Design review of a minibinder against a peptidase C39-like protein

The target was a peptidase C39-like domain-containing protein from Bacillales.

Target sequence: MKKVLNVQGKSQYEADIEEKFRPSACGPVTAYVLLRHILPDPPPHQVNDWYRLLGSTKIGLFKWRFLRNMQKLLGPGWQVAECGIEELQRQISAGRPVAAKFDKWFSWKWRGQFTFDYHWVPVIGYETTEDDVLLIIHDNGSRRSGSRVRHVSYRQNRSILSFIKIEPVTK

The site combined two stretches of the target. One offered hydrophobic Ile59, Phe62 and Trp64 beside positively charged Arg65 and Arg68, and the other was an aromatic cluster of Trp105, Phe106, Trp108 and Trp110. The starting design was a helical minibinder of 73 residues that met this surface mainly through its first two helices.

Starting sequence: QLTPEQVMEVFLNDIEENGSGDDDIDELREVAASMAQYVFGDKSVEELLEKFKNMSKSELIKIFKELIEELKQ

Co-folded model of the target and the binder:
């Protein structure tokens, strides 16, 4: 099973992003990419605004800050919540990309080998295999071009991965 | 490539420079508990949070710095 959304990516190193933010802007860029696809009327905020509003630091954006601040900014009409790999697949199938956080640091897995040590990316698709799920992502860390679409093993990275969905509250 | 102690130092500096209000103390307490669990391994994070729940920001910063020194070993 393979599903890929047509999501416009963005690199954290693009010229409209303040130079001092670029090395740690993967979280704000992920938020920007997600909201422009998910929200029918996205706010006019740019990546620099999201960097400040989400509480980014020089080493990146902490997961708990993404959850708290995004929920506050979007209000009660939207649910911002962690989710598992099955819910990620449901979100993609519903047309919504999902934020993925690779976090070796605050997962205390310092000796493990992972695709990224500390990185936020939008997940725009998935491909199931016999024993794994391949996450299809916009890697927003490219320095010379826009984001790059990559396939990343869920099984390899699951111990440091967190997924955050943003979906409308039905009712 | 950052070391564990360098990451925790950056986190602590961000709390000290940009922190305001109860959210920052809660963040500091949560990370201190997880670091203590990692360093010593003898208590759960829940037990450590209970131990830390009534500590002031200054007391938590002191413990945090001691835990950073343990990470360097």
């Amino acid at each position: 099973m393979k599903k890929v959304l047509n999501v416009q990516g963005k690199s954290q190193y693009e010229a409209d992003i303040e130079e001092k933010f670029r090395p740690s802007a993967c979280g704000p860029v992920t938020a920007y990419v997600l909201l422009r696809h998910i929200l029918p009327d996205p706010p006019p905020h740019q990546v620099n605004d999201w960097y400040r509003l989400l509480g980014s630091t020089k080493i990146g954006l902490f997961k708990w800050r993404f959850l708290r601040n995004m929920q506050k900014l979007l209000g009660p009409g939207w649910q911002v919540a962690e989710c598992g790999i099955e819910e990620l697949q449901r979100q993609i199938s519903a047309g919504r990309p999902v934020a993925a956080k690779f976090d070796k640091w605050f997962s205390w897995k310092w000796r493990g080998q992972f695709t990224f040590d500390y990185h936020w990316v939008p997940v725009i698709g998935y491909e199931t295999t016999e024993d794994d799920v391949l996450l299809i992502i916009h890697d927003n860390g490219s320095r010379r071009s826009g984001s790059r679409v990559r396939h990343v093993s869920y099984r390899q990275n699951r111990s440091i991965l967190s997924f955050i969905k943003i979906e409308p509250v039905t009712k | 490539q950052l070391t564990p102690e360098q990451v925790m130092e950056v986190f602590l500096n961000d709390i000290e420079e940009n922190g305001s209000g109860d959210d920052d103390i809660d963040e500091l307490r949560e990370v201190a508990a997880s670091m203590a669990q990692y360093v010593f391994g003898d208590k759960s994070v829940e037990e450590l949070l209970e131990k830390f729940k009534n500590m002031s920001k200054s007391e938590l910063i002191k413990i945090f710095k001691e835990l950073i020194e343990e990470l360097k070993q």

Every structure and outcome described here was computed, and none was measured.

The first mutant changed binder Thr3 to Ser, Val10 to Ile and Val39 to Leu. Thr3, in the opening loop, grazed target Trp110, Val10 in helix 1 rested on target Ile59, and Val39 in helix 2 made no lasting contact. Predicted affinity after these replacements was essentially unchanged, so the starting design was kept. The new side chains had the same partners as the old, which suggested that such conservative changes left the interface much as it was.

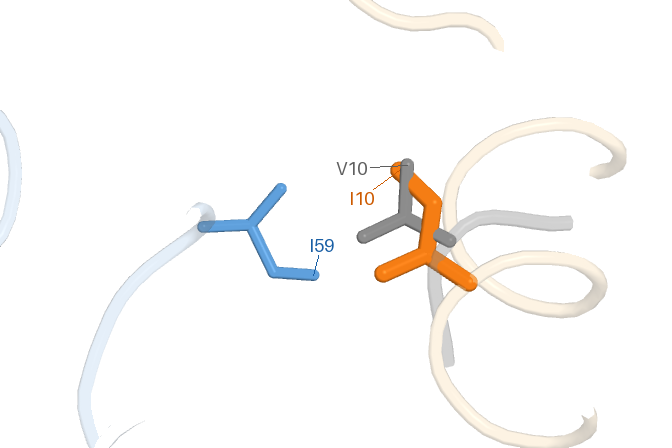
Binder Val10 to Ile beside target Ile59, with the old side chain in gray, the new one in orange and the target in blue. Here and below, any dashes link polar atoms that lie close in one sampled model; the text counts only contacts that most of the models share.

The second mutant combined Val10 to Ile with Asp24 to Ala and Glu27 to Gln in helix 2. Val10 touched target Ile59 and Asp24 had no regular partner, while Glu27 hydrogen-bonded to target Trp64 and formed salt bridges with Arg65 and Arg68. With these replacements included, the binder was expected to outbind the starting design by a wide margin, and it became the best design so far.

The binder settled into a shifted position. Ile10 stayed on target Ile59, and Ala24 now lay against target Trp64. Gln27 gave up the salt bridges, hydrogen-bonded to the backbone of target Lys63 and Trp64, and touched both residues and Phe106. Binder Pro4, Asp14 and Ile15 gained contacts with target Trp108, Phe62 and Trp64 respectively, while binder Leu2 and Val7 lost contacts in the aromatic cluster. Removing two negative charges plausibly made it easier for helix 2 to sit against the tryptophan ring. Ile10 had already appeared without benefit, which pointed toward the helix 2 pair, although neither was tested alone.

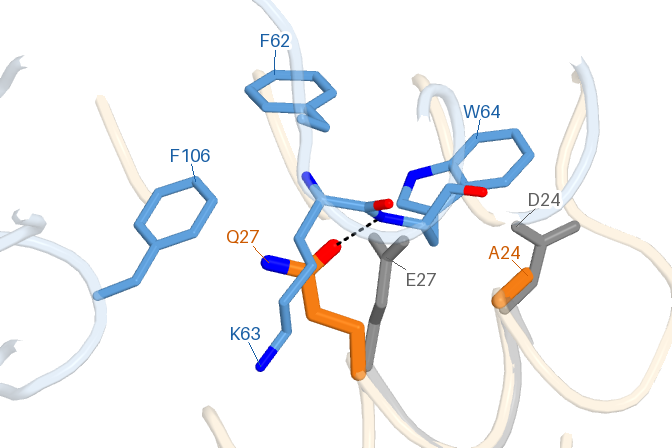
Binder Glu27 to Gln and Asp24 to Ala near target Phe62, Lys63, Trp64 and Phe106, with the old binder laid onto the new pose.

The third mutant changed Asp23 to Leu in helix 2 and Leu71 to Tyr in helix 4. Asp23 had touched target Trp64 and Leu67 and hydrogen-bonded to the backbone of Arg68, and Leu71 had leaned on target Trp108. Per the model, the pair probably left recognition of the target intact, and it was not carried forward. Leu23 lay against target Leu67 and Arg68, and Tyr71 stayed on target Trp108. Nonpolar contact may have made up for the missing hydrogen bond.

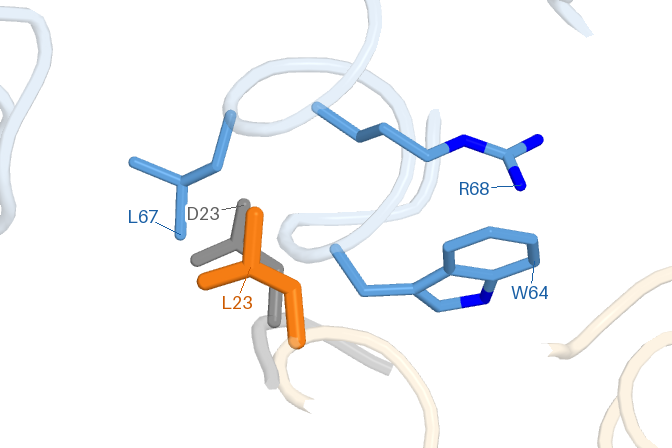
Binder Asp23 to Leu beside target Trp64, Leu67 and Arg68.

Next came Ala24 to Met and Tyr38 to Lys, at helix 2 positions that touched target Trp64 and Trp108 respectively. Modelled affinity was sharply reduced. The binder could not be placed reliably, so its new contacts were unknown. Methionine may have been too large for the space beside Trp64, or lysine a poor substitute for an aromatic ring against Trp108.

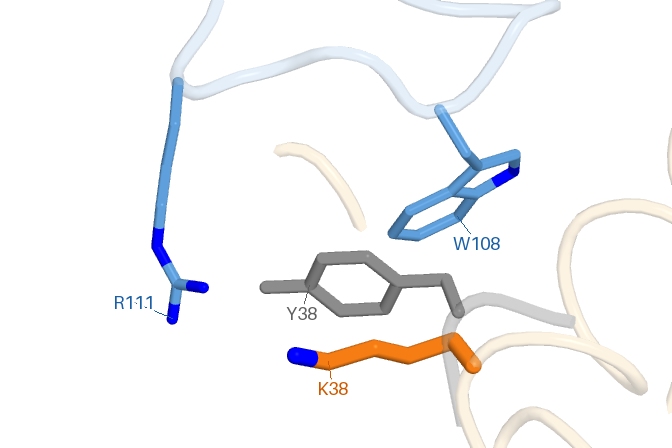
Binder Tyr38 to Lys near target Trp108 and Arg111, with the mutant laid onto the earlier design's pose.

The fifth mutant changed Asp14 to Tyr in helix 1 and Gln27 to Phe. Asp14 had touched target Phe62 and formed a salt bridge with Arg65, and Gln27 had bonded to the target backbone at Lys63 and Trp64. Carrying both rings, the binder was predicted to fall far short of the best design so far. Tyr14 touched target Thr57 and hydrogen-bonded to Arg65, and Phe27 met target Phe62 and Trp64. The binder moved, gaining contacts around target Trp108 and Trp110, while its Ile15 left target Trp64 and its Asn18 lost a backbone hydrogen bond to target Arg68. The added aromatic contact apparently could not repay the lost salt bridge and backbone bonds.

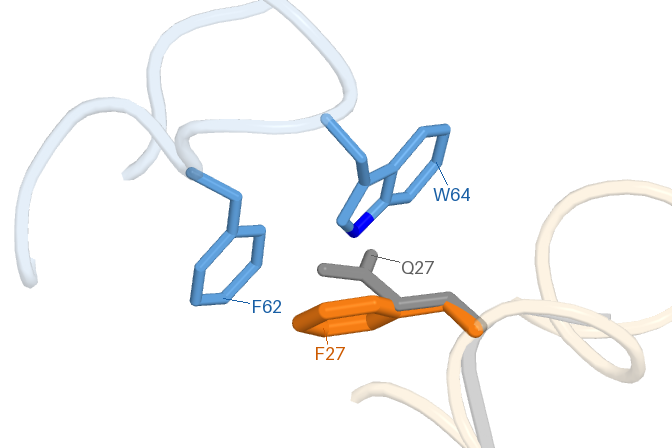
Binder Gln27 to Phe beside target Phe62 and Trp64, with the old binder laid onto the new pose.

The sixth mutant changed Leu2 to Met, Asp23 to Glu and Ala24 to Pro. Leu2 had only brushed target Ile59, Asp23 had met target Trp64, Leu67 and Arg68, and Ala24 had rested on target Trp64. According to the model, these replacements probably impaired recognition. The new residues kept those neighbours and binder Ser20 gained a hydrogen bond to target Arg68, but Glu23 lacked the bond to that residue's backbone, and Gln27 lost its bond to target Lys63. Proline may have altered how the start of helix 2 sat on the target.

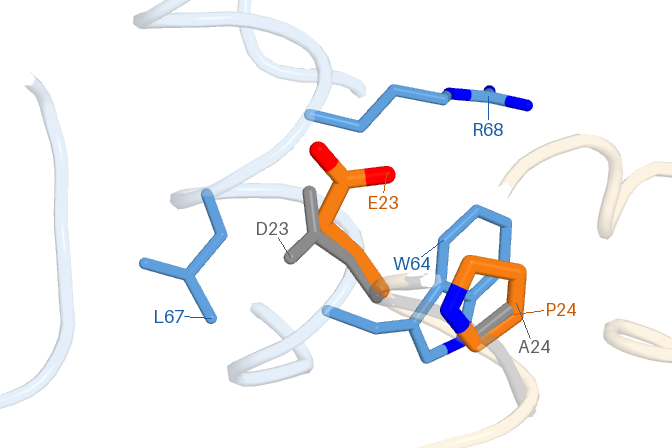
Binder Asp23 to Glu and Ala24 to Pro beside target Trp64, Leu67 and Arg68.

The seventh mutant paired Asp14 to Ala with Asp23 to Pro. The first aspartate had engaged target Phe62 and Arg65, and the second target Trp64, Leu67 and Arg68. Computed affinity after this pair was greatly reduced. Ala14 still touched target Phe62, Pro23 kept the same neighbours, and binder Val7 and Phe11 gained contacts with target Phe106 and Trp64 respectively. However, the salt bridge to target Arg65 and the hydrogen bond from position 23 were gone, and those losses may have outweighed the extra packing.

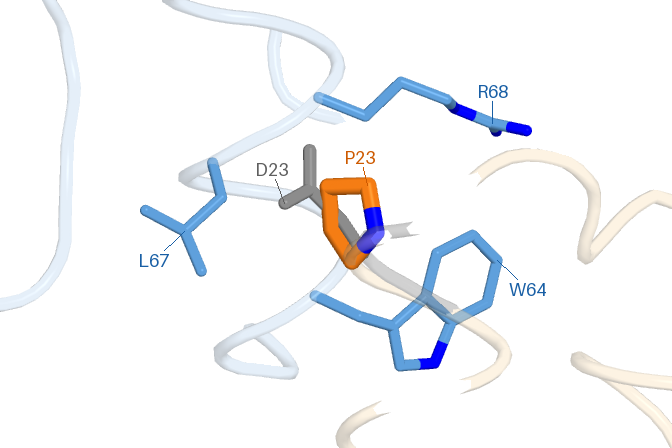
Binder Asp23 to Pro beside target Trp64, Leu67 and Arg68.

The eighth mutant changed Ile10 to Tyr, Glu30 to Ala and Leu71 to Val. Ile10 had touched target Ile59, and Leu71 target Trp108. Glu30, in helix 2, had formed a salt bridge with target Lys63 while lying near the like charge of target Glu82. With this set included, the binder was expected to underperform the best design so far by a large margin. No dependable arrangement of the complex emerged. Crowding by tyrosine, loss of the salt bridge and the shorter reach of valine were all possible causes.

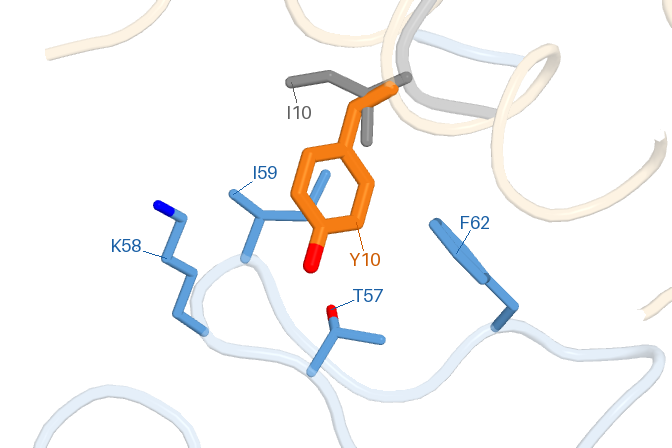
Binder Ile10 to Tyr near target Thr57, Lys58, Ile59 and Phe62.

The ninth mutant made two replacements in helix 1, Asp14 to Glu and Asn18 to His. Asp14 had paired with target Arg65, and Asn18 had made a backbone hydrogen bond to target Arg68. Per the model, they probably impaired recognition severely, and the binder's position was uncertain. Glutamate preserved the charge, so either side-chain length mattered at position 14 or histidine fitted poorly at position 18.

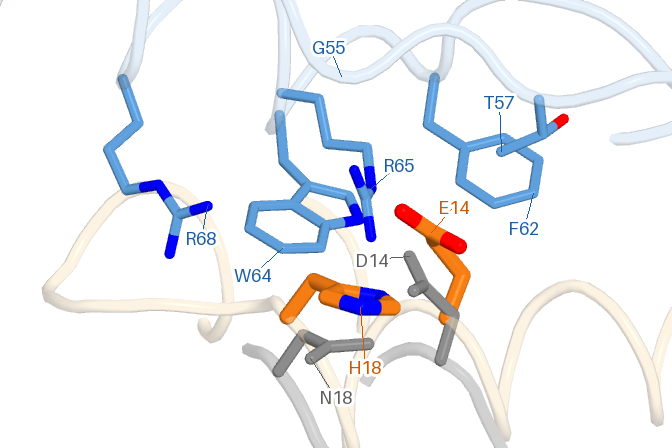
Binder Asp14 to Glu and Asn18 to His near target Phe62, Trp64, Arg65 and Arg68, with the mutant laid onto the earlier design's pose.

The tenth mutant changed Ile15 to Met and Leu71 to Thr, where the old side chains had lain against target Trp64 and Trp108 respectively. Predicted affinity for the target was reduced. Both new residues kept their partners, so the contacts did not explain the decline. A small, polar threonine may simply have covered the tryptophan less well than leucine or tyrosine.

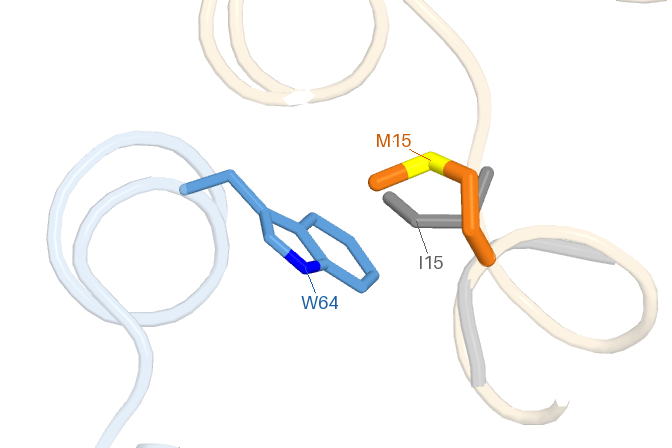
Binder Ile15 to Met beside target Trp64.

The eleventh mutant changed Val7 to Lys in helix 1 and Glu70 to Lys in helix 4. Val7 had only skimmed target Phe106, and Glu70 had no consistent target contact. With both lysines included, the binder was predicted to outbind the best design so far, and it took over that role. Lys7 lay against target Trp105, while Lys70 still had no partner. Lysine can rest its long carbon chain and positive tip against an aromatic ring, which may explain the gain, though an indirect effect of the charge reversal at position 70 could not be excluded.

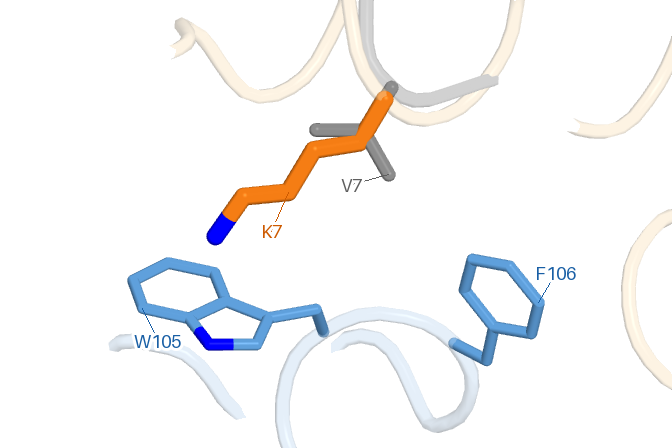
Binder Val7 to Lys beside target Trp105 and Phe106.

Built on that design, the twelfth mutant changed Leu2 to Ile, Lys7 to Met and Tyr38 to Arg. Leu2 had grazed target Ile59, Lys7 had touched target Trp105, and Tyr38 target Trp108. In the model, recognition was probably much impaired. Ile2 remained marginal, Met7 reached target Trp105 and Phe106, and Arg38 stayed on target Trp108, so no lost contact accounted for the result. The missing charge at position 7 or the missing ring at position 38 may have mattered.

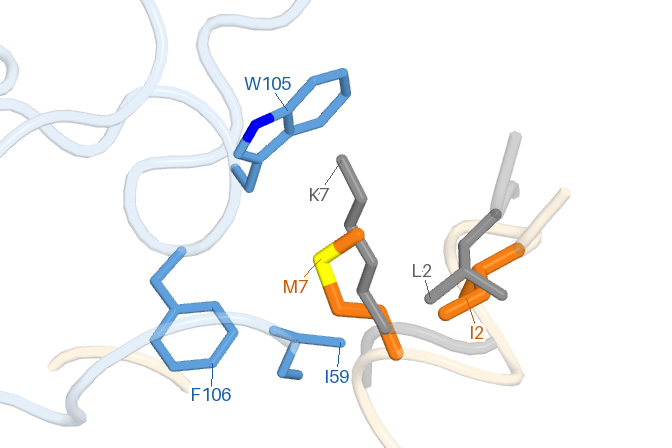
Binder Lys7 to Met and Leu2 to Ile near target Ile59, Trp105 and Phe106.

The thirteenth mutant changed Phe11 to Ile in helix 1 and Asp23 to Glu. Phe11 had spanned target Phe62 and Phe106, and Asp23 had touched target Trp64 and Leu67. Computed affinity fell steeply, and no trustworthy placement was found. Isoleucine may have been too short to link the two stretches of the site, but Glu23 had also appeared in an earlier mutant that lost ground.

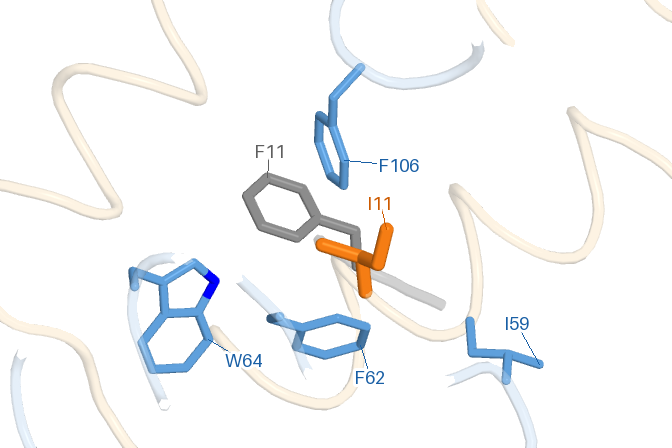
Binder Phe11 to Ile among target Ile59, Phe62, Trp64 and Phe106.

The fourteenth mutant changed Gln27 to Trp, Met35 to Tyr and Leu71 to Val. Gln27 had touched target Lys63 and bonded to the backbone of Trp64, while binder Met35, in helix 2, and Leu71 both met target Trp108. With these replacements, the binder was expected to trail far behind the best design so far. Its position was too uncertain to assign contacts. Tryptophan, like phenylalanine before it, may have been unable to reproduce glutamine's fit against the backbone, and the other replacements could have disturbed the packing around target Trp108.

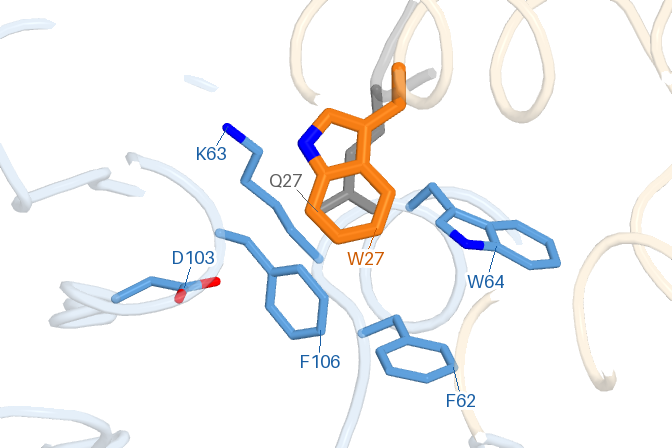
Binder Gln27 to Trp near target Phe62, Lys63, Trp64 and Phe106.

The fifteenth mutant changed Phe11 to Glu, Asp14 to Glu and Ala24 to Ser. Phe11 had touched target Phe62 and Phe106, Asp14 target Phe62 and Arg65, and Ala24 target Trp64. Per the model, the set probably weakened recognition greatly, and it gave no reliable complex. Burying a carboxylate among aromatic rings is costly, which made Glu11 a plausible cause, although its effect was not isolated.

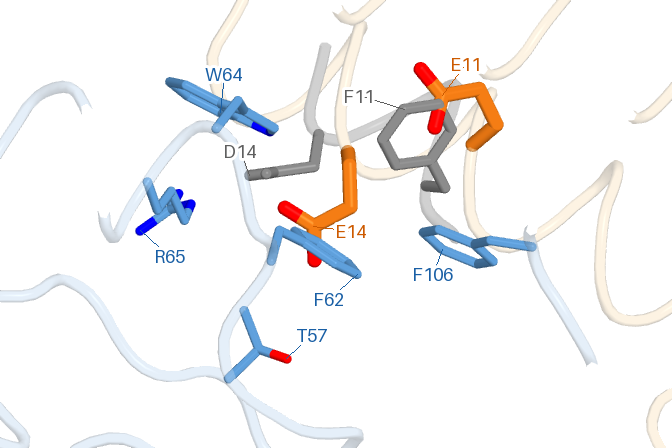
Binder Phe11 to Glu and Asp14 to Glu near target Phe62, Trp64, Arg65 and Phe106, with the mutant laid onto the earlier design's pose.

The sixteenth mutant changed Met35 to Arg and Tyr38 to Gln, two residues that had rested on target Trp108. Predicted affinity after these replacements was much reduced. Arg35 hydrogen-bonded to the backbone of target Trp105 and Ser107, and both new residues touched target Trp110 in place of Trp108. Binder Met8 and Leu71 also left that ring, although binder Val45 reached it. The new polar bonds apparently did not compensate for breaking up the hydrophobic group around target Trp108.

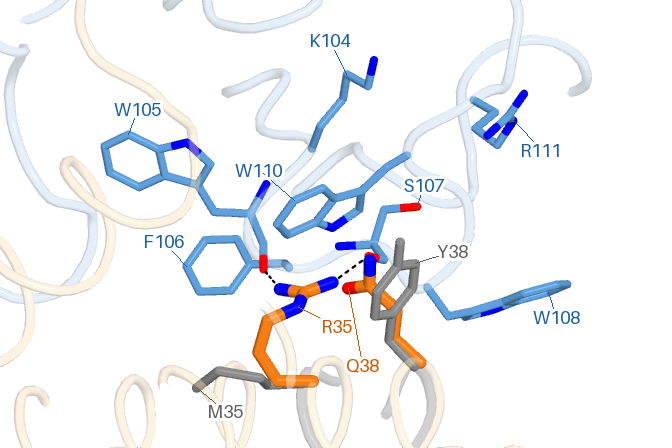
Binder Met35 to Arg and Tyr38 to Gln near target Trp105, Ser107, Trp108 and Trp110.

The best design overall was the eleventh mutant, which differed from the start by Val7 to Lys, Val10 to Ile, Asp24 to Ala, Glu27 to Gln and Glu70 to Lys. It was predicted to bind far better than the starting design, and its interface was modelled with confidence.

Final sequence: QLTPEQKMEIFLNDIEENGSGDDAIDQLREVAASMAQYVFGDKSVEELLEKFKNMSKSELIKIFKELIEKLKQ

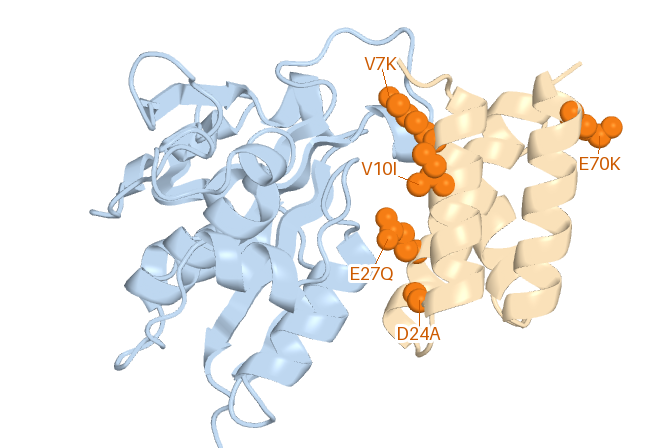
The whole final complex, with the target in pale blue, the binder in pale orange and the side chains that differ from the start as orange spheres.

The predictions favored a binder that covered the target's aromatic residues with hydrophobic side chains and added a few well-placed polar contacts, although every preference was inferred from replacements made in groups. On helix 1, that meant lysine at position 7 against target Trp105, isoleucine or valine at 10 on target Ile59, phenylalanine at 11 between target Phe62 and Phe106, and aspartate at 14 paired with target Arg65. Around target Trp64, they favored binder Ile15, a small Ala24 and a neutral Gln27 bonded to the backbone, with binder Glu30 meeting target Lys63 nearby. Target Trp108 was best served by binder Met8, Met35, Tyr38 and a large side chain at 71. Leucine at 23 and tyrosine at 71 were tolerated together.

The predictions disfavored mutants that replaced binder Phe11 or Asp14, even when glutamate kept the aspartate's charge. They also disfavored those with an aromatic ring at 27, methionine, proline or serine at 24, glutamate or proline at 23, a flexible polar side chain at 38, or a smaller residue at 71.